# Antibody variants against intraflagellar transport protein 122 homolog

The target is intraflagellar transport protein 122 homolog from Dreissena polymorpha.

Target sequence: MLLCFAVWKCAVSPTGDRLYITDNWHDKLLTLAREGTLLATYTDPALWRPVGLHVTPAGQVLVCGAWSDTVLQVGWKGKSKLATLATREDGVSDPESVYYSSTTSSIIVGQRWDNNILVYRVE

Starting antibody Fv, numbered sequentially along each chain: VH: QVQLVQSGAEVKKPGSSVKVSCKASGGSFDYDAFHWVRQAPGQGLEWIGRIFPEIVKTNYNQKFKGRATITADKSTSTAYMELSSLRSEDTAVYYCARLYRVGGHFRFYWGQGTLVTVSS VL: QIQLTQSPSSLSASVGDRVTITCSASSSSPKFYWYQQKPGKAPKAWIYYATNLESGVPSRFSGSGSGTDYTLTISSLQPEDFATYYCQQLNAGGDTFGGGTKVEIK

Every structure and outcome here comes from computational prediction rather than from measurement.

## VH F52W

Changing VH Phe52 in CDR-H2 to tryptophan weakens predicted binding. The phenylalanine rests against target Trp67, whereas the variant cannot be placed reliably on the target. The larger ring may not fit, but there are no dependable contacts to confirm that. The starting design remains the baseline.

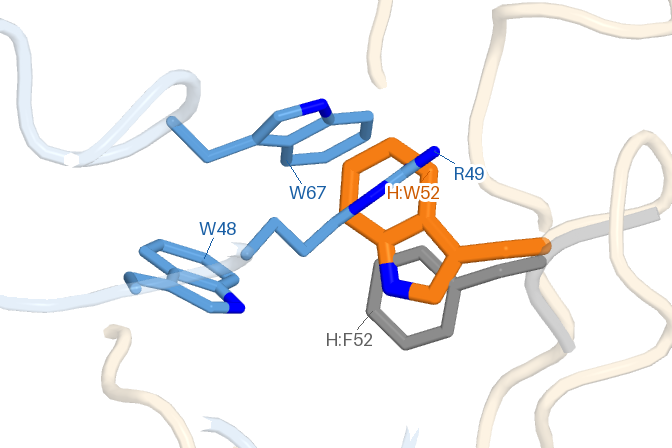
VH F52W is overlaid on the baseline pose, with the old side chain gray, the new one orange, and target Trp48, Arg49 and Trp67 blue. Each close-up shows one of several predicted models, with close polar atoms joined by dashes; the text counts only contacts that most of the models share.

## VH F52E

With glutamate at the same position, the variant scores far above the baseline. VH Glu52 keeps the contact with target Trp67, adds packing and a hydrogen bond to target Trp48, and forms a salt bridge with target Arg49. A carboxylate probably suits this spot because it can pair with polar groups that a phenyl ring leaves unsatisfied. Nearby, VH Arg50 also meets target Trp48. This variant becomes the baseline.

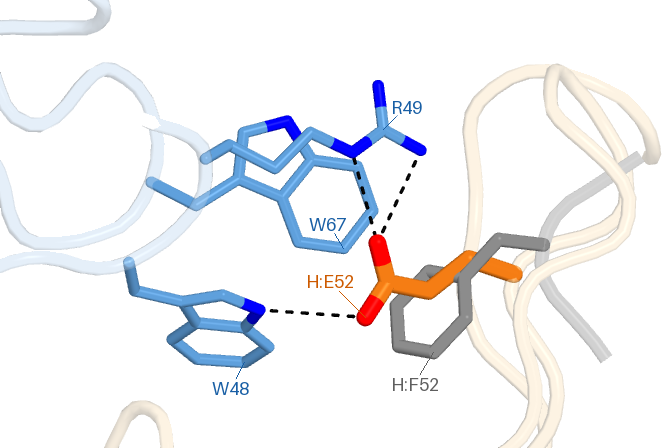
VH F52E is shown with target Trp48, Arg49 and Trp67.

## VH E54D

Shortening VH Glu54 in CDR-H2 to aspartate leaves predicted binding about the same. Glutamate forms salt bridges with target Arg49 and Arg112, while aspartate reaches only Arg49. The Arg112 bridge may be dispensable, or a new hydrogen bond from VH Tyr31 to target Trp67 may compensate. The baseline keeps glutamate.

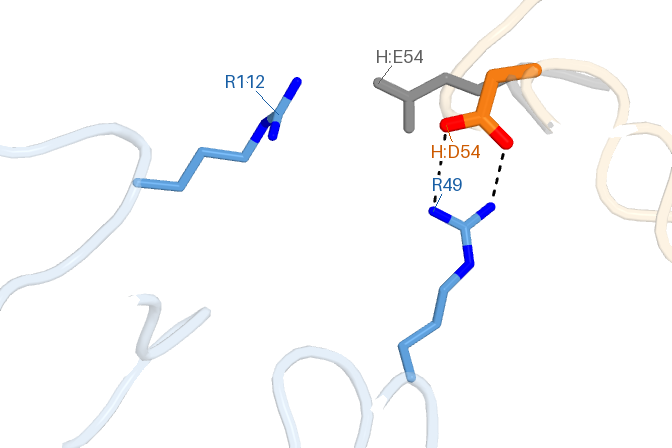
VH E54D is shown with target Arg49 and Arg112.

## VH R50I

The predicted effect of replacing VH Arg50 in CDR-H2 with isoleucine is negative. Arginine lies against target Trp48, but the shorter, branched isoleucine makes no lasting contact, and VH Glu52 also stops packing against that ring. Reach seems to matter here, and arginine stays.

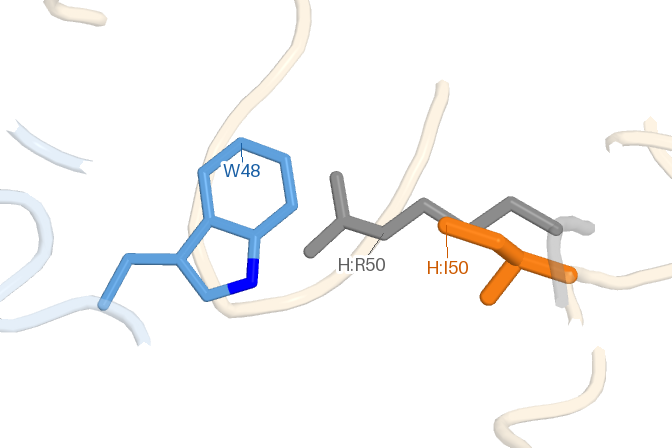
VH R50I is shown with target Trp48.

## VH E54S

Serine in place of VH Glu54 scores below the baseline. The salt bridges to target Arg49 and Arg112 give way to a hydrogen bond with Arg49. Since aspartate is tolerated, negative charge appears more important than length at this position. The change is dropped.

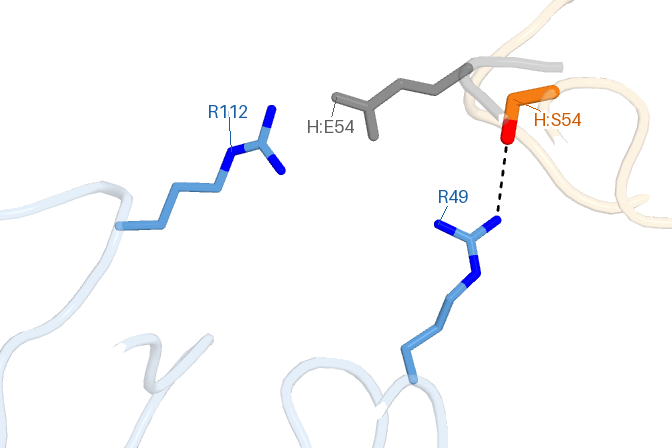
VH E54S is shown with target Arg49 and Arg112.

## VH F106L

Predicted binding is weaker when VH Phe106 in CDR-H3 becomes leucine. Both side chains touch target Trp67, and contacts elsewhere are both gained and lost, so the cause is unclear. Leucine may simply offer the indole ring less surface. The baseline is unchanged.

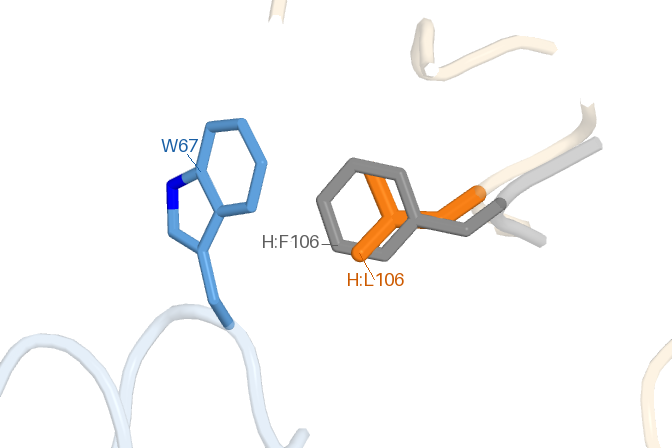
VH F106L is shown with target Trp67.

## VH K57Q

Exchanging VH Lys57 in CDR-H2 for glutamine has a negative predicted effect. Lysine lies along target Trp25, hydrogen-bonds to the backbone of target Asn24 and forms a salt bridge with target Asp27. Glutamine manages only a hydrogen bond to Asp27, suggesting that a neutral amide cannot replace the long, charged side chain. Lysine is retained.

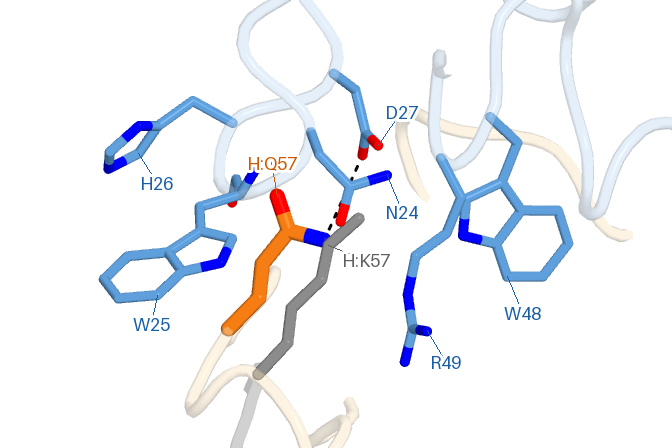
VH K57Q is shown with target residues including Asn24, Trp25 and Asp27.

## VH I55D

The variant with aspartate for VH Ile55 in CDR-H2 scores below the baseline and is set aside. Isoleucine packs against target Arg49, and its backbone hydrogen-bonds to target Trp25. Aspartate touches Trp25 without that bond and forms a salt bridge with Arg49, but VH Glu54 loses its own bridge to that arginine. The added acid may merely compete with its neighbor.

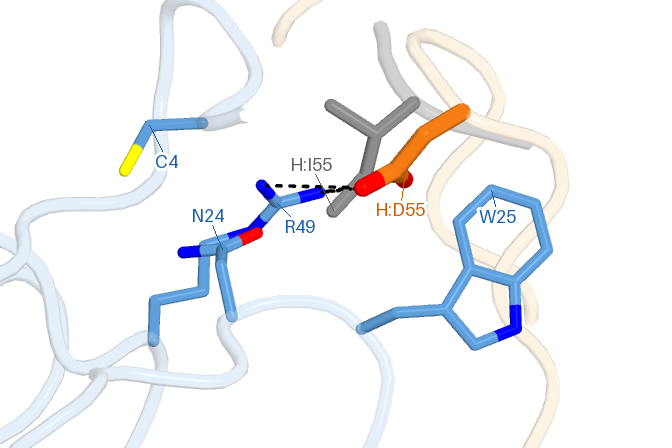
VH I55D is shown with target Cys4, Asn24, Trp25 and Arg49.

## VH K57I

Replacing VH Lys57 with isoleucine makes predicted binding much weaker. No trustworthy arrangement of the complex emerges, so new contacts cannot be read. Isoleucine has neither lysine's charge nor glutamine's hydrogen-bonding group, which plausibly explains why it fares worst beside target Asp27. Lysine again stays.

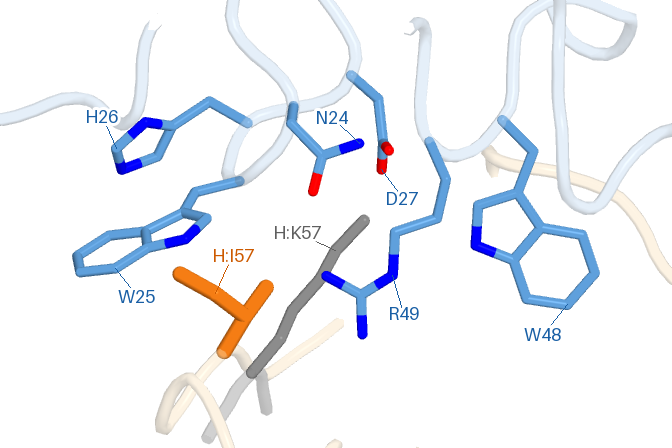
VH K57I is shown with target residues including Asn24, Trp25 and Asp27.

## VL L90S

Changing VL Leu90 in CDR-L3 to serine has a positive predicted effect. Leucine sits against target Trp48, which serine only grazes. Elsewhere, VL Ile2 gains contact with target Pro45, and VL Pro30 with target Ala46 and Ser68, although VL Lys31 loses its salt bridge to target Asp69. The smaller residue may let VL settle differently, but its own contacts do not explain the gain. The baseline now carries VH F52E + VL L90S.

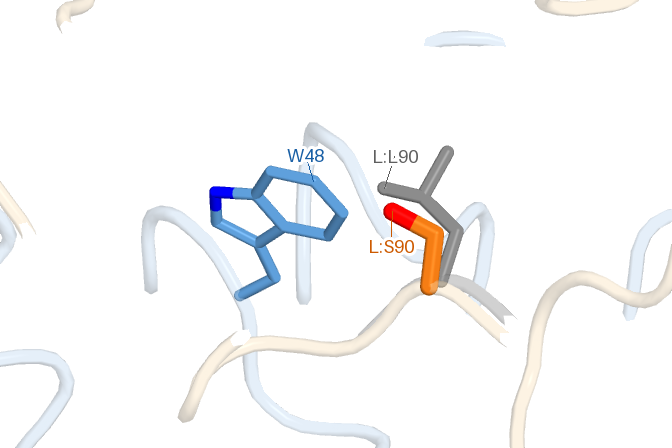
VL L90S is shown with target Trp48.

## VH R101Y

Tyrosine in place of VH Arg101 in CDR-H3 scores below the new baseline. It preserves the hydrogen bond to target Ser93 and the packing against target Asp94, and it reaches target Trp113. However, arginine's salt bridge to target Asp69 and hydrogen bond to the target Ala66 backbone disappear. This acidic patch seems to prefer a positive charge, and arginine is kept.

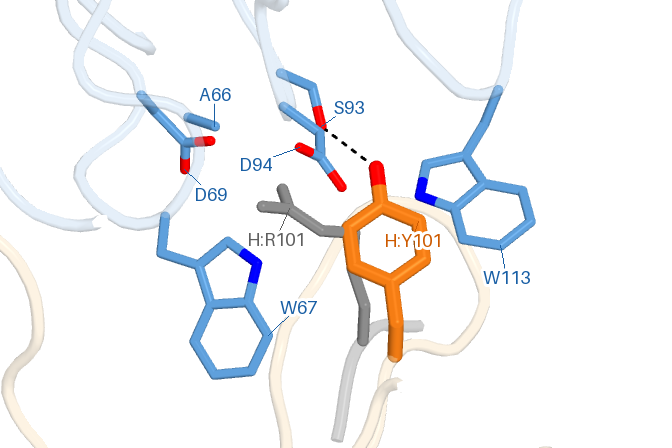
VH R101Y is shown with target residues including Ala66, Asp69, Ser93, Asp94 and Trp113.

## VH Y31V

The predicted effect of changing VH Tyr31 in CDR-H1 to valine is strongly negative. Tyrosine leans on target Trp113, while valine finds no stable partner. The losses spread: VH Ala33 leaves target Trp67, and VH Glu54 loses its bridge to target Arg112. The large ring, which stays in the baseline, may help position both CDR-H1 and CDR-H2.

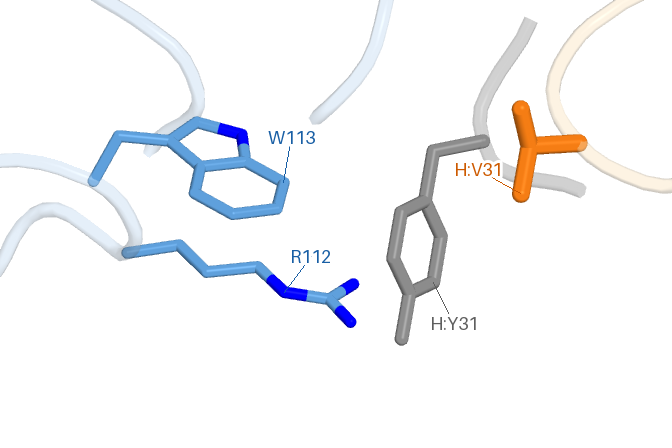
VH Y31V is shown with target Arg112 and Trp113.

## VH E52L

With leucine replacing VH Glu52, the variant scores far below the baseline. Leucine packs against target Arg49 and Trp67 but cannot supply the salt bridge to Arg49 or the hydrogen bond to target Trp48. VH Ile55 also loses its hold on target Trp25 and Arg49. Together with the phenylalanine and tryptophan results, this suggests that packing alone is insufficient here. Glutamate is retained.

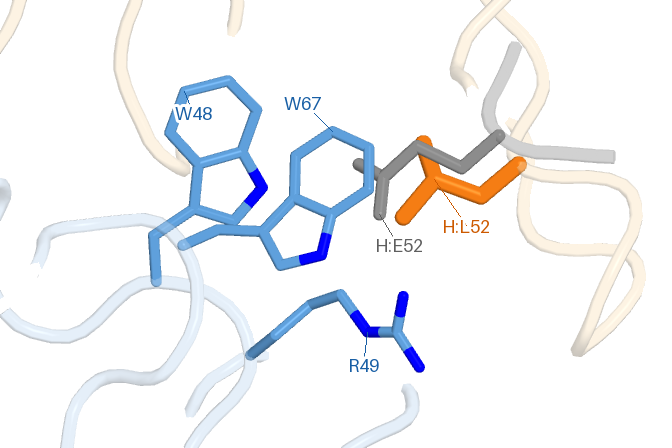
VH E52L is shown with target Trp48, Arg49 and Trp67.

## VL A92E

Predicted binding is far weaker when VL Ala92 in CDR-L3 becomes glutamate. Alanine nestles among target Asp27, Pro45 and Trp48, with a hydrogen bond joining its backbone to that of Pro45. The variant's placement is uncertain, so crowding and repulsion from Asp27 are only plausible explanations. The change is not kept.

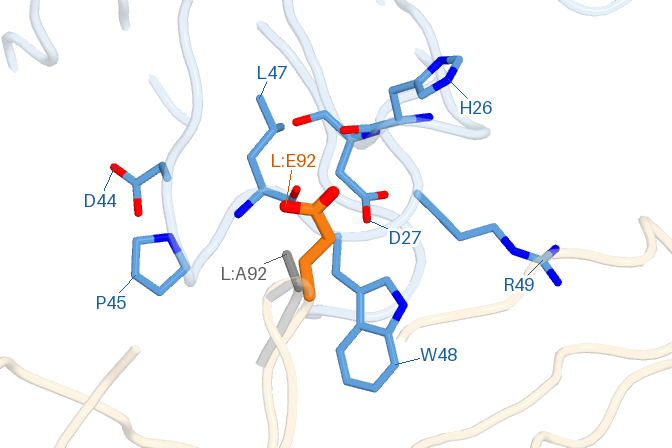
VL A92E is overlaid on the baseline pose, with target residues including Asp27, Asp44, Pro45 and Trp48.

## VH F106R

Arginine in place of VH Phe106 strengthens predicted binding. It still packs against target Trp67 and adds a salt bridge to target Asp94. Its flat, charged guanidinium group can probably serve both partners, as neither phenylalanine nor leucine can. Meanwhile, VH Arg101 moves its salt bridge from target Asp69 to Asp94 and gains contact with target Trp113. The change joins the baseline.

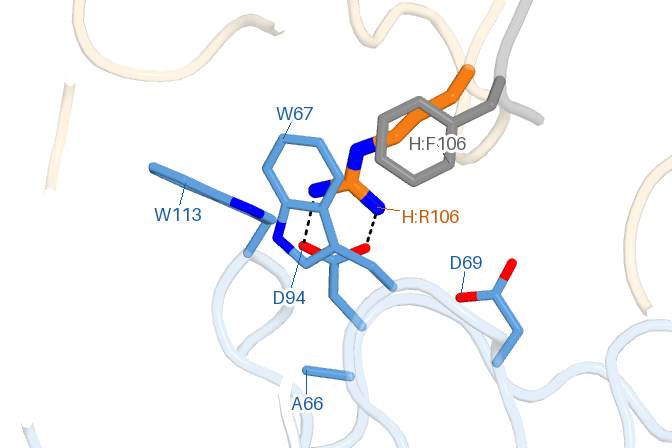
VH F106R is shown with target residues including Trp67, Asp69, Asp94 and Trp113.

## VH R101Y with VH Arg106 present

On this baseline, changing VH Arg101 to tyrosine again has a negative predicted effect. Tyrosine retains the hydrogen bond to target Ser93 and the contact with target Trp113, but gives up both packing and the salt bridge with target Asp94. VH Arg106 apparently does not make this charge redundant, and the change is dropped.

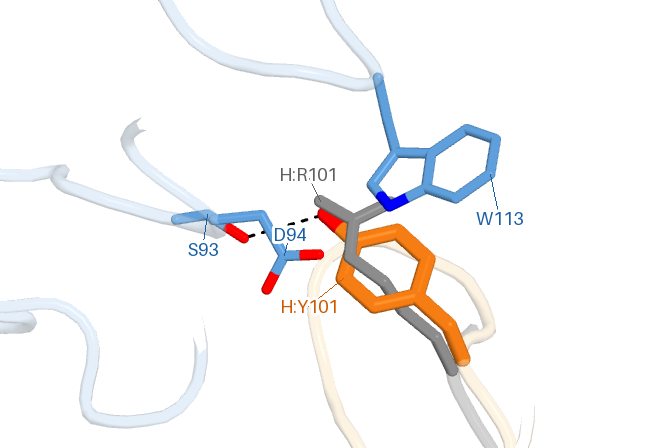
VH R101Y is shown with target Ser93, Asp94 and Trp113.

## VH F52E + VL L90S + VH F106R

The best design overall combines these three changes. It scores far above the start, and its interface is predicted with confidence.

Final sequence: VH: QVQLVQSGAEVKKPGSSVKVSCKASGGSFDYDAFHWVRQAPGQGLEWIGRIEPEIVKTNYNQKFKGRATITADKSTSTAYMELSSLRSEDTAVYYCARLYRVGGHRRFYWGQGTLVTVSS VL: QIQLTQSPSSLSASVGDRVTITCSASSSSPKFYWYQQKPGKAPKAWIYYATNLESGVPSRFSGSGSGTDYTLTISSLQPEDFATYYCQQSNAGGDTFGGGTKVEIK

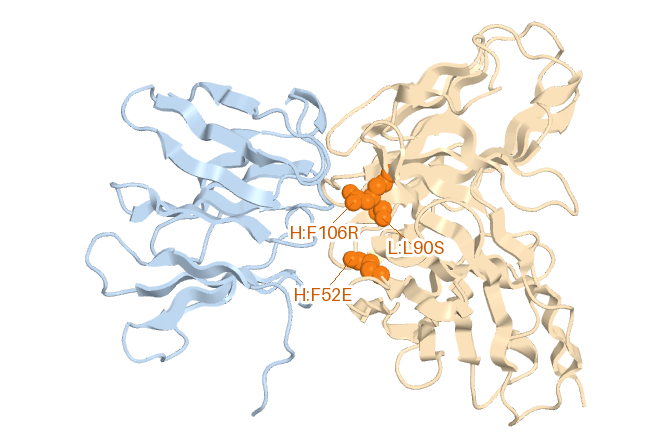
The whole complex is shown with the target pale blue, the antibody pale orange, and the side chains of VH F52E + VL L90S + VH F106R as orange spheres.

## What this target wants from a binder

The predictions favor side chains that lie against the target's tryptophans while pairing with nearby charges. The clearest case is VH Glu52, beside target Trp48, Arg49 and Trp67. VH Lys57 follows the same pattern at target Trp25 and Asp27, as do VH Arg101 and Arg106 around target Trp67, Asp94 and Trp113.

They also favor an acid of either length at VH 54, a large aromatic ring at VH 31, arginine's reach at VH 50 and nonpolar packing at VH 55. In CDR-L3, small residues score best among those tried: serine at VL 90 and alanine at VL 92.

The predictions argue most strongly against a hydrophobic residue at VH 52 or VH 57, a small one at VH 31, and a long acid at VL 92. They also disfavor neutralizing VH 54 or VH 101, placing leucine at VH 106, or adding an acid at VH 55, where target Arg49 already has partners.